User: What surface does the binder cover on this target, an AAA+ ATPase domain-containing protein from leotiomyceta?

Target: MESALAPAPSSTPKPLPIIHLNGFPGTGKLTIARALQQQIGACCRLVHNHLLINPADAVLHRSEAGYQDLRRAIRGAIFASLAHSPASHRFAYVFTDFQSTDSIGSAVCAEYLAAARARGAALVSVVVHCDEATNLARLQAGDREAHHKIIDPDLLLMFRRGTQIHRFDEPGVMSLDIDVANLSAVEAAKGILEHLLRVCPELEDEITVAKDC

Starting minibinder: MKRTIKFKQKDYKFKIEVKDGKAVVERLDEATGEVLEKSNLDKKAAKSFLKVVMEYADNGLLLGFKETEEDDD

Here is the predicted structure of the unmutated complex.
């Protein structure tokens, strides 16, 4: 017969976090993000940087007027969905990115924070870094014969040394800096997940639910 | 086919000419226009360097980014 138990009061679960994985090219960000997505499971979706760049590149070249405005409009549509679509709130979103402290990079990073705040979710900032020698080696690792230095390592180092990776200093942003020089992608992802479970208890609950599906 | 890429990063202007998969990279003093450094990149080095340059450009880190192509005679 009908149960005498009253249902527990309904509560709206806290939306799952936005995770911003930032760093120089060649630090292994995408490989780490894929490993992290696998470790978190079905409640995690990956929005890698080229998913945001490629639609703009299909319409405008980087040198044409309006390119950065188009990039901003595309991000804006995605961030509006993260903020306002309840269907998105049940997923953690890992974004890979390469943003510096310049005016464009700082403005982009402010968009992520504003989206997280409008969503009512945590913003988890992960800065992936490694030493210059490892970074250069990884940039060249697409070739089995790449154990020799490229004639112009100074050009790559000049770009890197001229750039400072953006780090959030706003209150309430849960930040992790991770040195990946001696870590596999799986090891780096495990460290990131441990951080996430410490700072986002809402994620742990949702991982448990996803495993039961 | 020859591609010419120009941009500014910090206090320097760059000019890159790409032909037959190889590249010639010049770093220029912004104030004087003097060629400060010139590098000739073989096919392998050019591919690696241009990948980095394009990732910087994609994220808006290079000012005045211009890319042109022209046919060879």
């Amino acid at each position: 017969m009908e149960s005498a138990l009253a249902p527990a009061p309904s509560s709206t679960p806290k939306p799952l976090p936005i995770i911003h994985l930032n760093g120089f090219p060649g630090t292994g960000k995408l490989t780490i993000a894929r490993a992290l997505q696998q470790q978190i499971g079905a409640c995690c979706r990956l929005v890698h940087n080229h998913l945001l760049i490629n639609p703009a590149d299909a319409v405008l070249h980087r040198s044409e007027a309006g390119y950065q405005d188009l990039r901003r409009a595309i991000r804006g549509a995605i961030f509006a969905s993260l903020a306002h679509s309840p269907a998105s709130h049940r997923f953690a979103y890992v974004f890979t990115d390469f943003q510096s402290t310049d005016s464009i990079g700082s403005a982009v990073c402010a968009e992520y924070l504003a989206a997280a705040r409008a969503r009512g979710a945590a913003l988890v900032s992960v800065v992936v870094h490694c030493d210059e020698a490892t970074n250069l080696a990884r940039l060249q690792a697409g070739d089995r014969e790449a154990h020799h230095k490229i004639i112009d390592p100074d050009l790559l180092l000049m770009f890197r040394r001229g750039t400072q990776i953006h780090r959030f200093d706003e209150p309430g942003v849960m930040s992790l800096d991770i040195d990946v020089a001696n870590l596999s992608a799986v090891e780096a992802a495990k460290g990131i997940l441990e951080h996430l479970l410490r700072v986002c208890p809402e994620l742990e609950d949702e991982i448990t639910v996803a495993k039961d599906c | 086919m020859k591609r010419t890429i120009k941009f500014k990063q910090k206090d320097y202007k760059f000019k890159i000419e790409v032909k037959d998969g190889k590249a010639v990279v010049e770093r220029l003093d912004e104030a004087t226009g003097e060629v400060l450094e010139k590098s000739n990149l073989d096919k392998k080095a050019a591919k690696s360097f241009l990948k980095v340059v394009m990732e910087y450009a994609d994220n808006g880190l290079l000012l005045g980014f211009k890319e042109t192509e022209e046919d060879d005679d």

Reply: It covers a largely hydrophobic patch around the target's Leu155, Met158 and Phe159, continuing across Pro25 and Phe98 to Arg62. The binder meets it with several strands, a helix and the following loop. All structures and outcomes here are computed rather than measured, with each effect read from a score of the modelled interface.

User: What do the binder changes A45L, V53I, E55D and A57D do?

Reply: The predicted effect is negative, and the mutant has no reliable placement. All four sit in the helix, where Val53 lies against target Phe159 and Glu55 against target Pro25, while both alanines only graze the target. Bulkier replacements may crowd the interface, but no single change can be blamed.

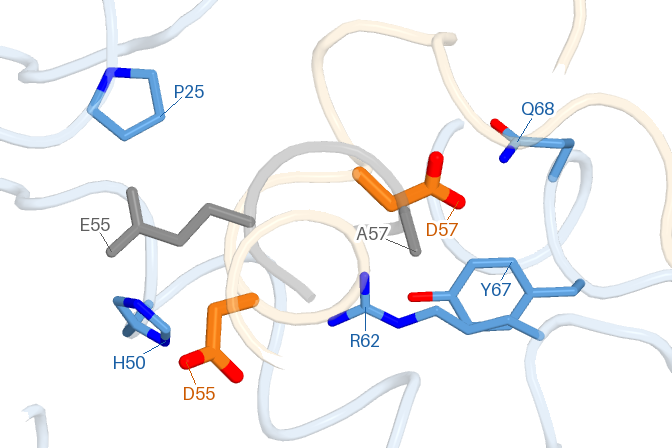
E55D and A57D near target Pro25, Arg62 and Gln68, with old side chains gray, new ones orange and target residues blue. Only one of the repeated predictions is pictured each time, with dashes for its possible hydrogen bonds; the description keeps to bonds found in a majority of the models.

User: And F7M, E37R, D58Y and N59V?

Reply: This mutant is inferior by the score, with no dependable pose. It removes the first strand's ring from target Phe159, along with the helix's salt bridge to target Arg62 and hydrogen bond to target Asn49. Any of these losses could matter.

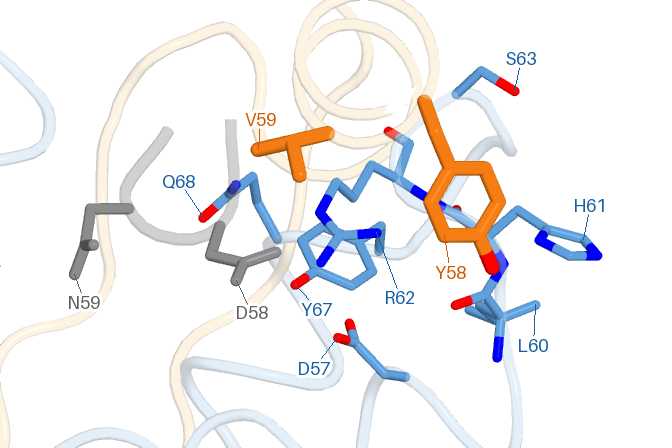
D58Y and N59V near target Asp57, Arg62 and Tyr67.

User: What about S39D alone?

Reply: The predicted effect is positive, making this the running best. On the fourth strand, serine's hydrogen bond to target Asp152 gives way to a salt bridge with target Lys149. That attraction seems to outweigh having two aspartates close together.

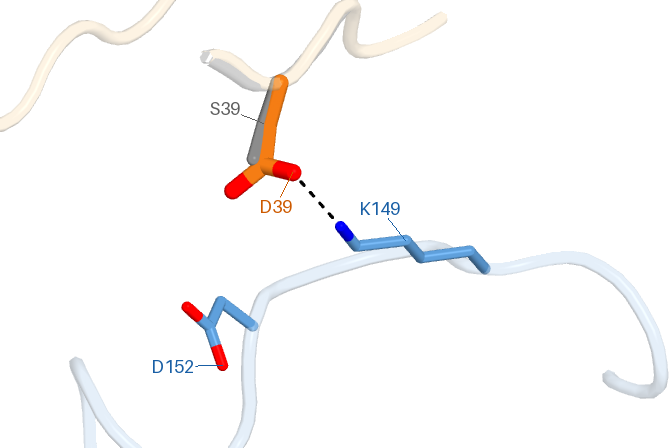
S39D with target Lys149 and Asp152.

User: How does that design fare with D29S, Y56F, N59D and L61E?

Reply: It is far inferior by the score, and its placement is uncertain. Binder Tyr56 normally nestles among target Pro25, Phe98, Phe159 and Thr163, and Asn59 bonds to the backbone of target Phe98. Swapping the loop's Leu61 for glutamate might bring repulsion from target Asp102, though the changes cannot be separated.

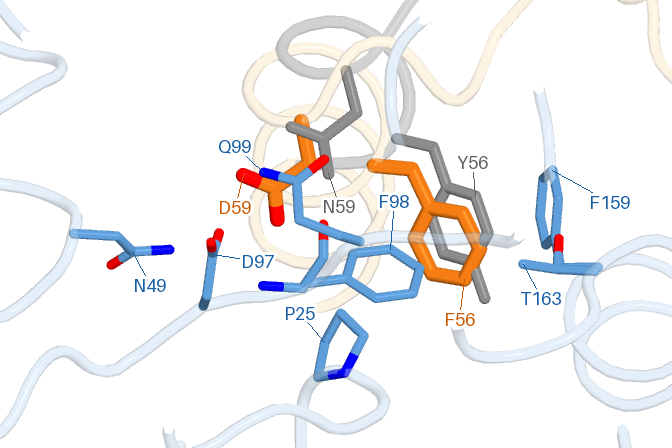
Y56F and N59D near target Phe98, Phe159 and Thr163.

User: What happens with F49M, E55R, G60N and E67Q?

Reply: The predicted effect is strongly negative, leaving no trustworthy pose. In the running best, the helix's Phe49 rests on target Ile151 and Leu155, and Glu55 on target Pro25. Flexible methionine may fill the ring's space poorly, but it is only one suspect among four.

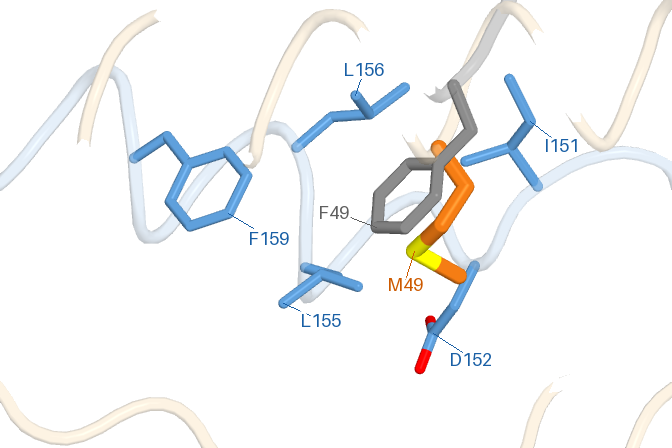
F49M near target Ile151, Leu155 and Phe159.

User: And L61N by itself?

Reply: By the score it is inferior, and it finds no convincing placement. The loop's leucine lies against target Phe98 and Asp102. A short, polar asparagine probably covers that aromatic ring less well.

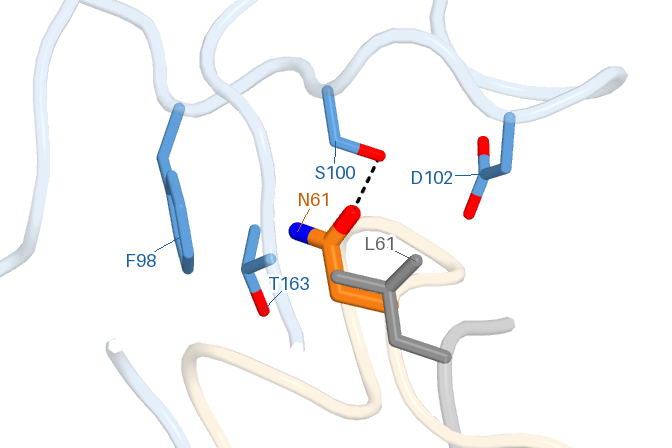
L61N near target Phe98, Ser100 and Asp102.

User: What do L41V and F65E give?

Reply: They give a negative predicted effect and an unresolved pose. Binder Leu41, on the fourth strand, only brushes target Ile150 and Ile151, while the loop's Phe65 leans on target Ser63. Such modest contacts do not readily explain the loss.

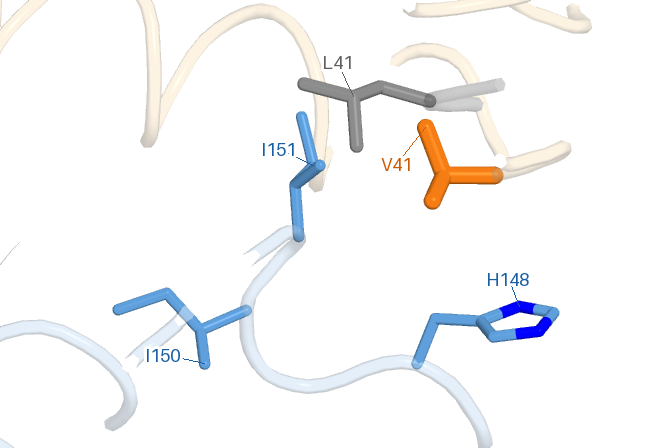
L41V near target His148, Ile150 and Ile151.

User: How about Q9F?

Reply: This mutant is superior by the score and becomes the running best. On the first strand, glutamine's contact with target Met158 is replaced by a ring against target Phe159 and Gly162. Binder Phe14 also regains contact with Phe159, so fuller hydrophobic coverage is the likely reason.

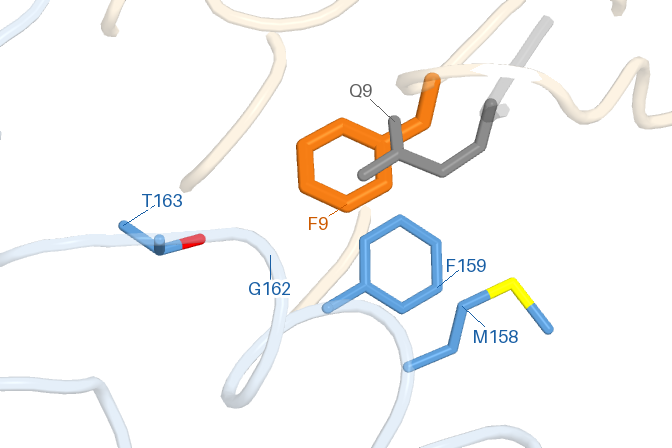
Q9F with target Met158, Phe159 and Gly162.

User: What about F9Q with D42K, F49Y and D58I?

Reply: The predicted effect is large and negative, with no reliable pose. Both binder phenylalanines being replaced touch target Phe159. Isoleucine cannot reproduce Asp58's bonds to target Arg62 and Tyr67, and the loop's new Lys42 might repel target Lys149. Several costs may add up.

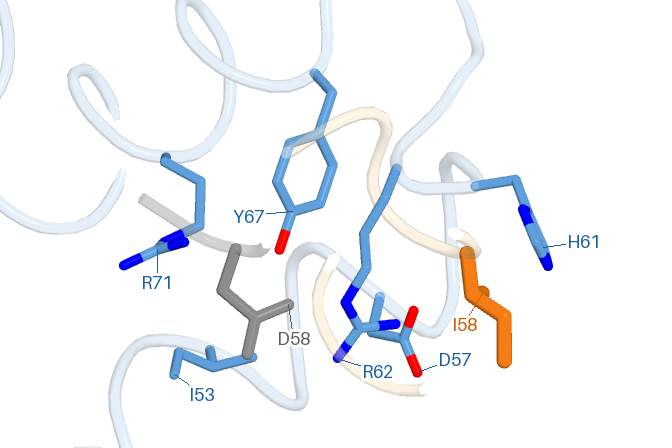
D58I near target Ile53, Arg62 and Tyr67.

User: And E55A with L61K?

Reply: The pair is superior by the score and is carried forward. Binder Ala55 touches target Phe98 as well as Pro25. Binder Lys61 keeps leucine's contact with Phe98, adding hydrogen bonds to target Gln99 and Ser100 and a salt bridge to Asp102. Its long carbon chain and charged tip appear to suit this mixed surface.

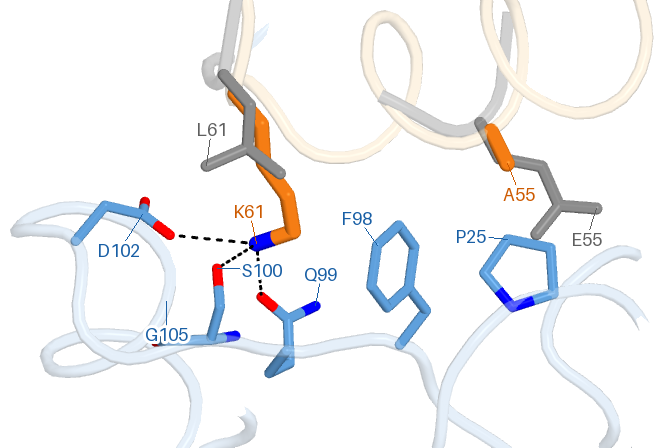
L61K and E55A with target Pro25, Phe98, Gln99, Ser100 and Asp102.

User: What follows from Y12K and A55E?

Reply: The predicted effect is neutral, so the running best stands. On the second strand, lysine touches target Met158 just as tyrosine does. Binder Glu55 keeps target Pro25 but loses Phe98. Since restoring glutamate shows no net cost here, Lys61 probably accounts for the previous gain.

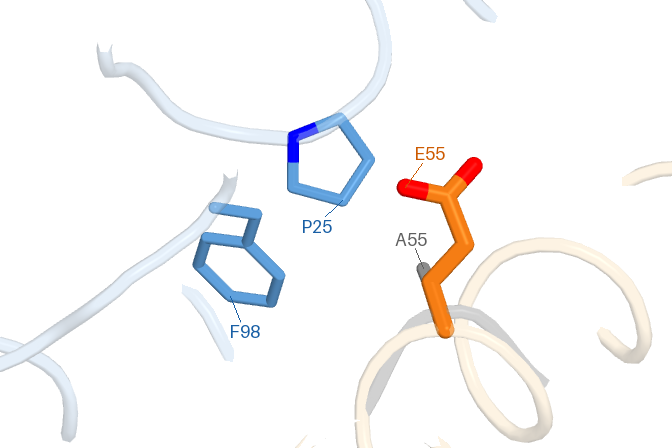
A55E with target Pro25 and Phe98.

User: How do K22D, K44E, A55E and E67F turn out?

Reply: Their predicted effect is positive, and all four enter the running best. The contacts do not explain why. Binder position 44, in the helix, gives up a salt bridge with target Asp143, and position 55 again loses target Phe98. Among the strands, position 22 has no lasting contact and position 67 merely skims target Ser63.

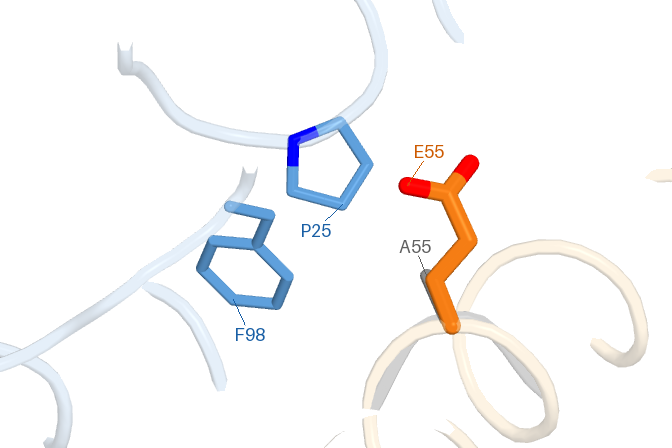
A55E beside target Pro25 and Phe98.

User: What about R27I, L41I, F49E and D58R?

Reply: By the score this mutant is far inferior, and it has no settled placement. Replacing binder Phe49 would put a charge against target Leu155, Leu156 and Phe159, while binder Arg58 would sit near the positive target Arg62 and Arg71. Both look unfavorable, though neither is isolated.

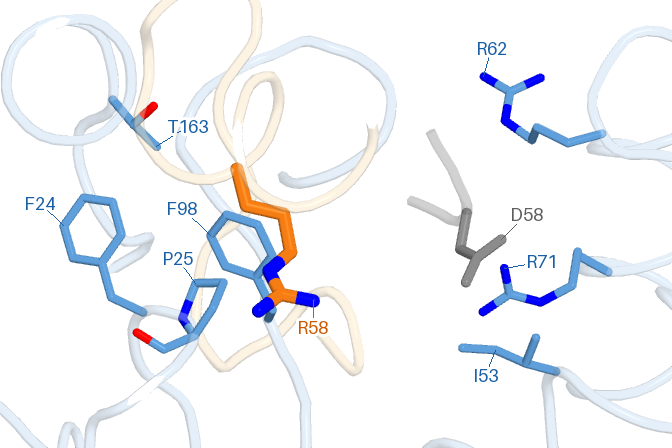
D58R near target Ile53, Arg62 and Arg71.

User: And Y12K, Y56F, D58Y and F65A?

Reply: The predicted effect is negative. Binder Phe56 stays among the target's aromatic rings but lacks tyrosine's hydrogen bonds to Thr163 and the Phe159 backbone. Binder Ala65 largely loses target Arg62 and Ser63. These losses may outweigh binder Tyr58's new contacts with target His50 and Arg62.

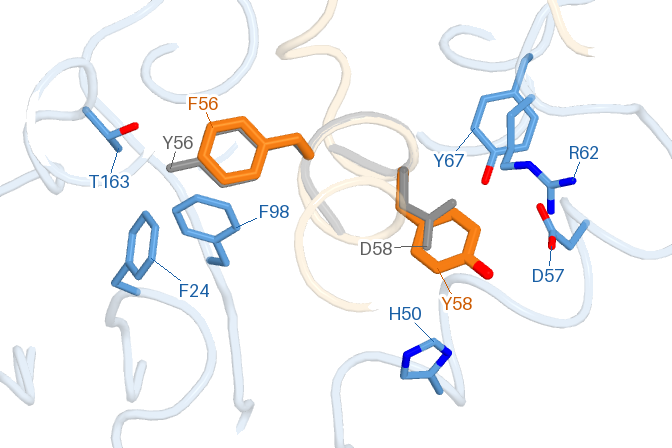
D58Y and Y56F with target Phe24, His50, Arg62, Phe98 and Thr163.

User: What do Y12K and R27A do together?

Reply: They are superior by the score, and both are kept. Each position still touches target Met158, and binder Glu37 now lies against target Asp154 despite their matching charges. Trimming the third strand's arginine may allow a closer fit, but R27A is never tried alone.

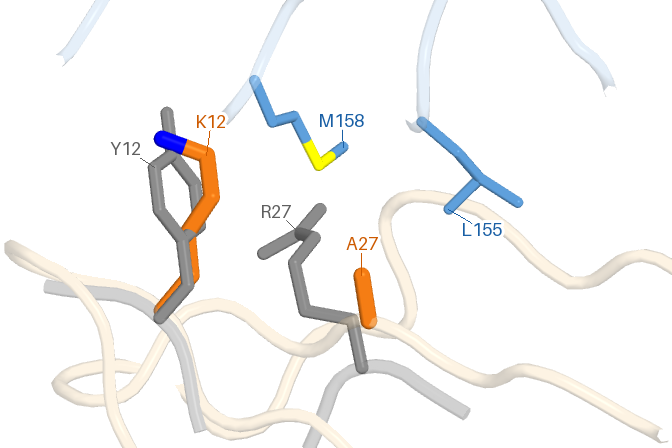
R27A and Y12K with target Leu155 and Met158.

User: Which design is best overall?

Reply: That one, which is far superior to the start by the score and has a confidently modelled interface. It carries Q9F, Y12K, K22D, R27A, S39D, K44E, L61K and E67F.

Final minibinder: MKRTIKFKFKDKKFKIEVKDGDAVVEALDEATGEVLEKDNLDKEAAKSFLKVVMEYADNGKLLGFKFTEEDDD

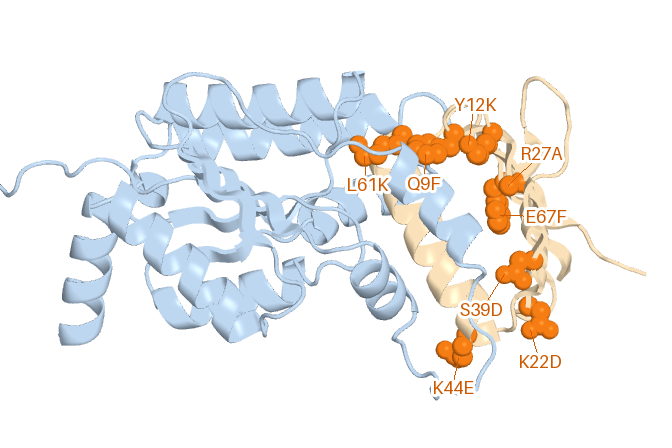
The whole final complex, with the target pale blue, the binder pale orange and side chains differing from the start as orange spheres.

User: So what does this target want from a binder?

Reply: The predictions favor aromatic rings at binder positions 7, 9, 14 and 49 around target Phe159, with Tyr56 adding both a ring and hydrogen bonds. At the polar margins, they favor binder Asp39 facing target Lys149, Asp58 facing Arg62, and Lys61 reaching across Phe98 to Asp102. Only Phe9 and Asp39 are supported by gains from single changes.

They disfavor asparagine at binder position 61. Replacing binder Phe49, Tyr56, Asp58 or Phe65 also looks best avoided: every mutant that does so is inferior by the score, although each carries other changes too.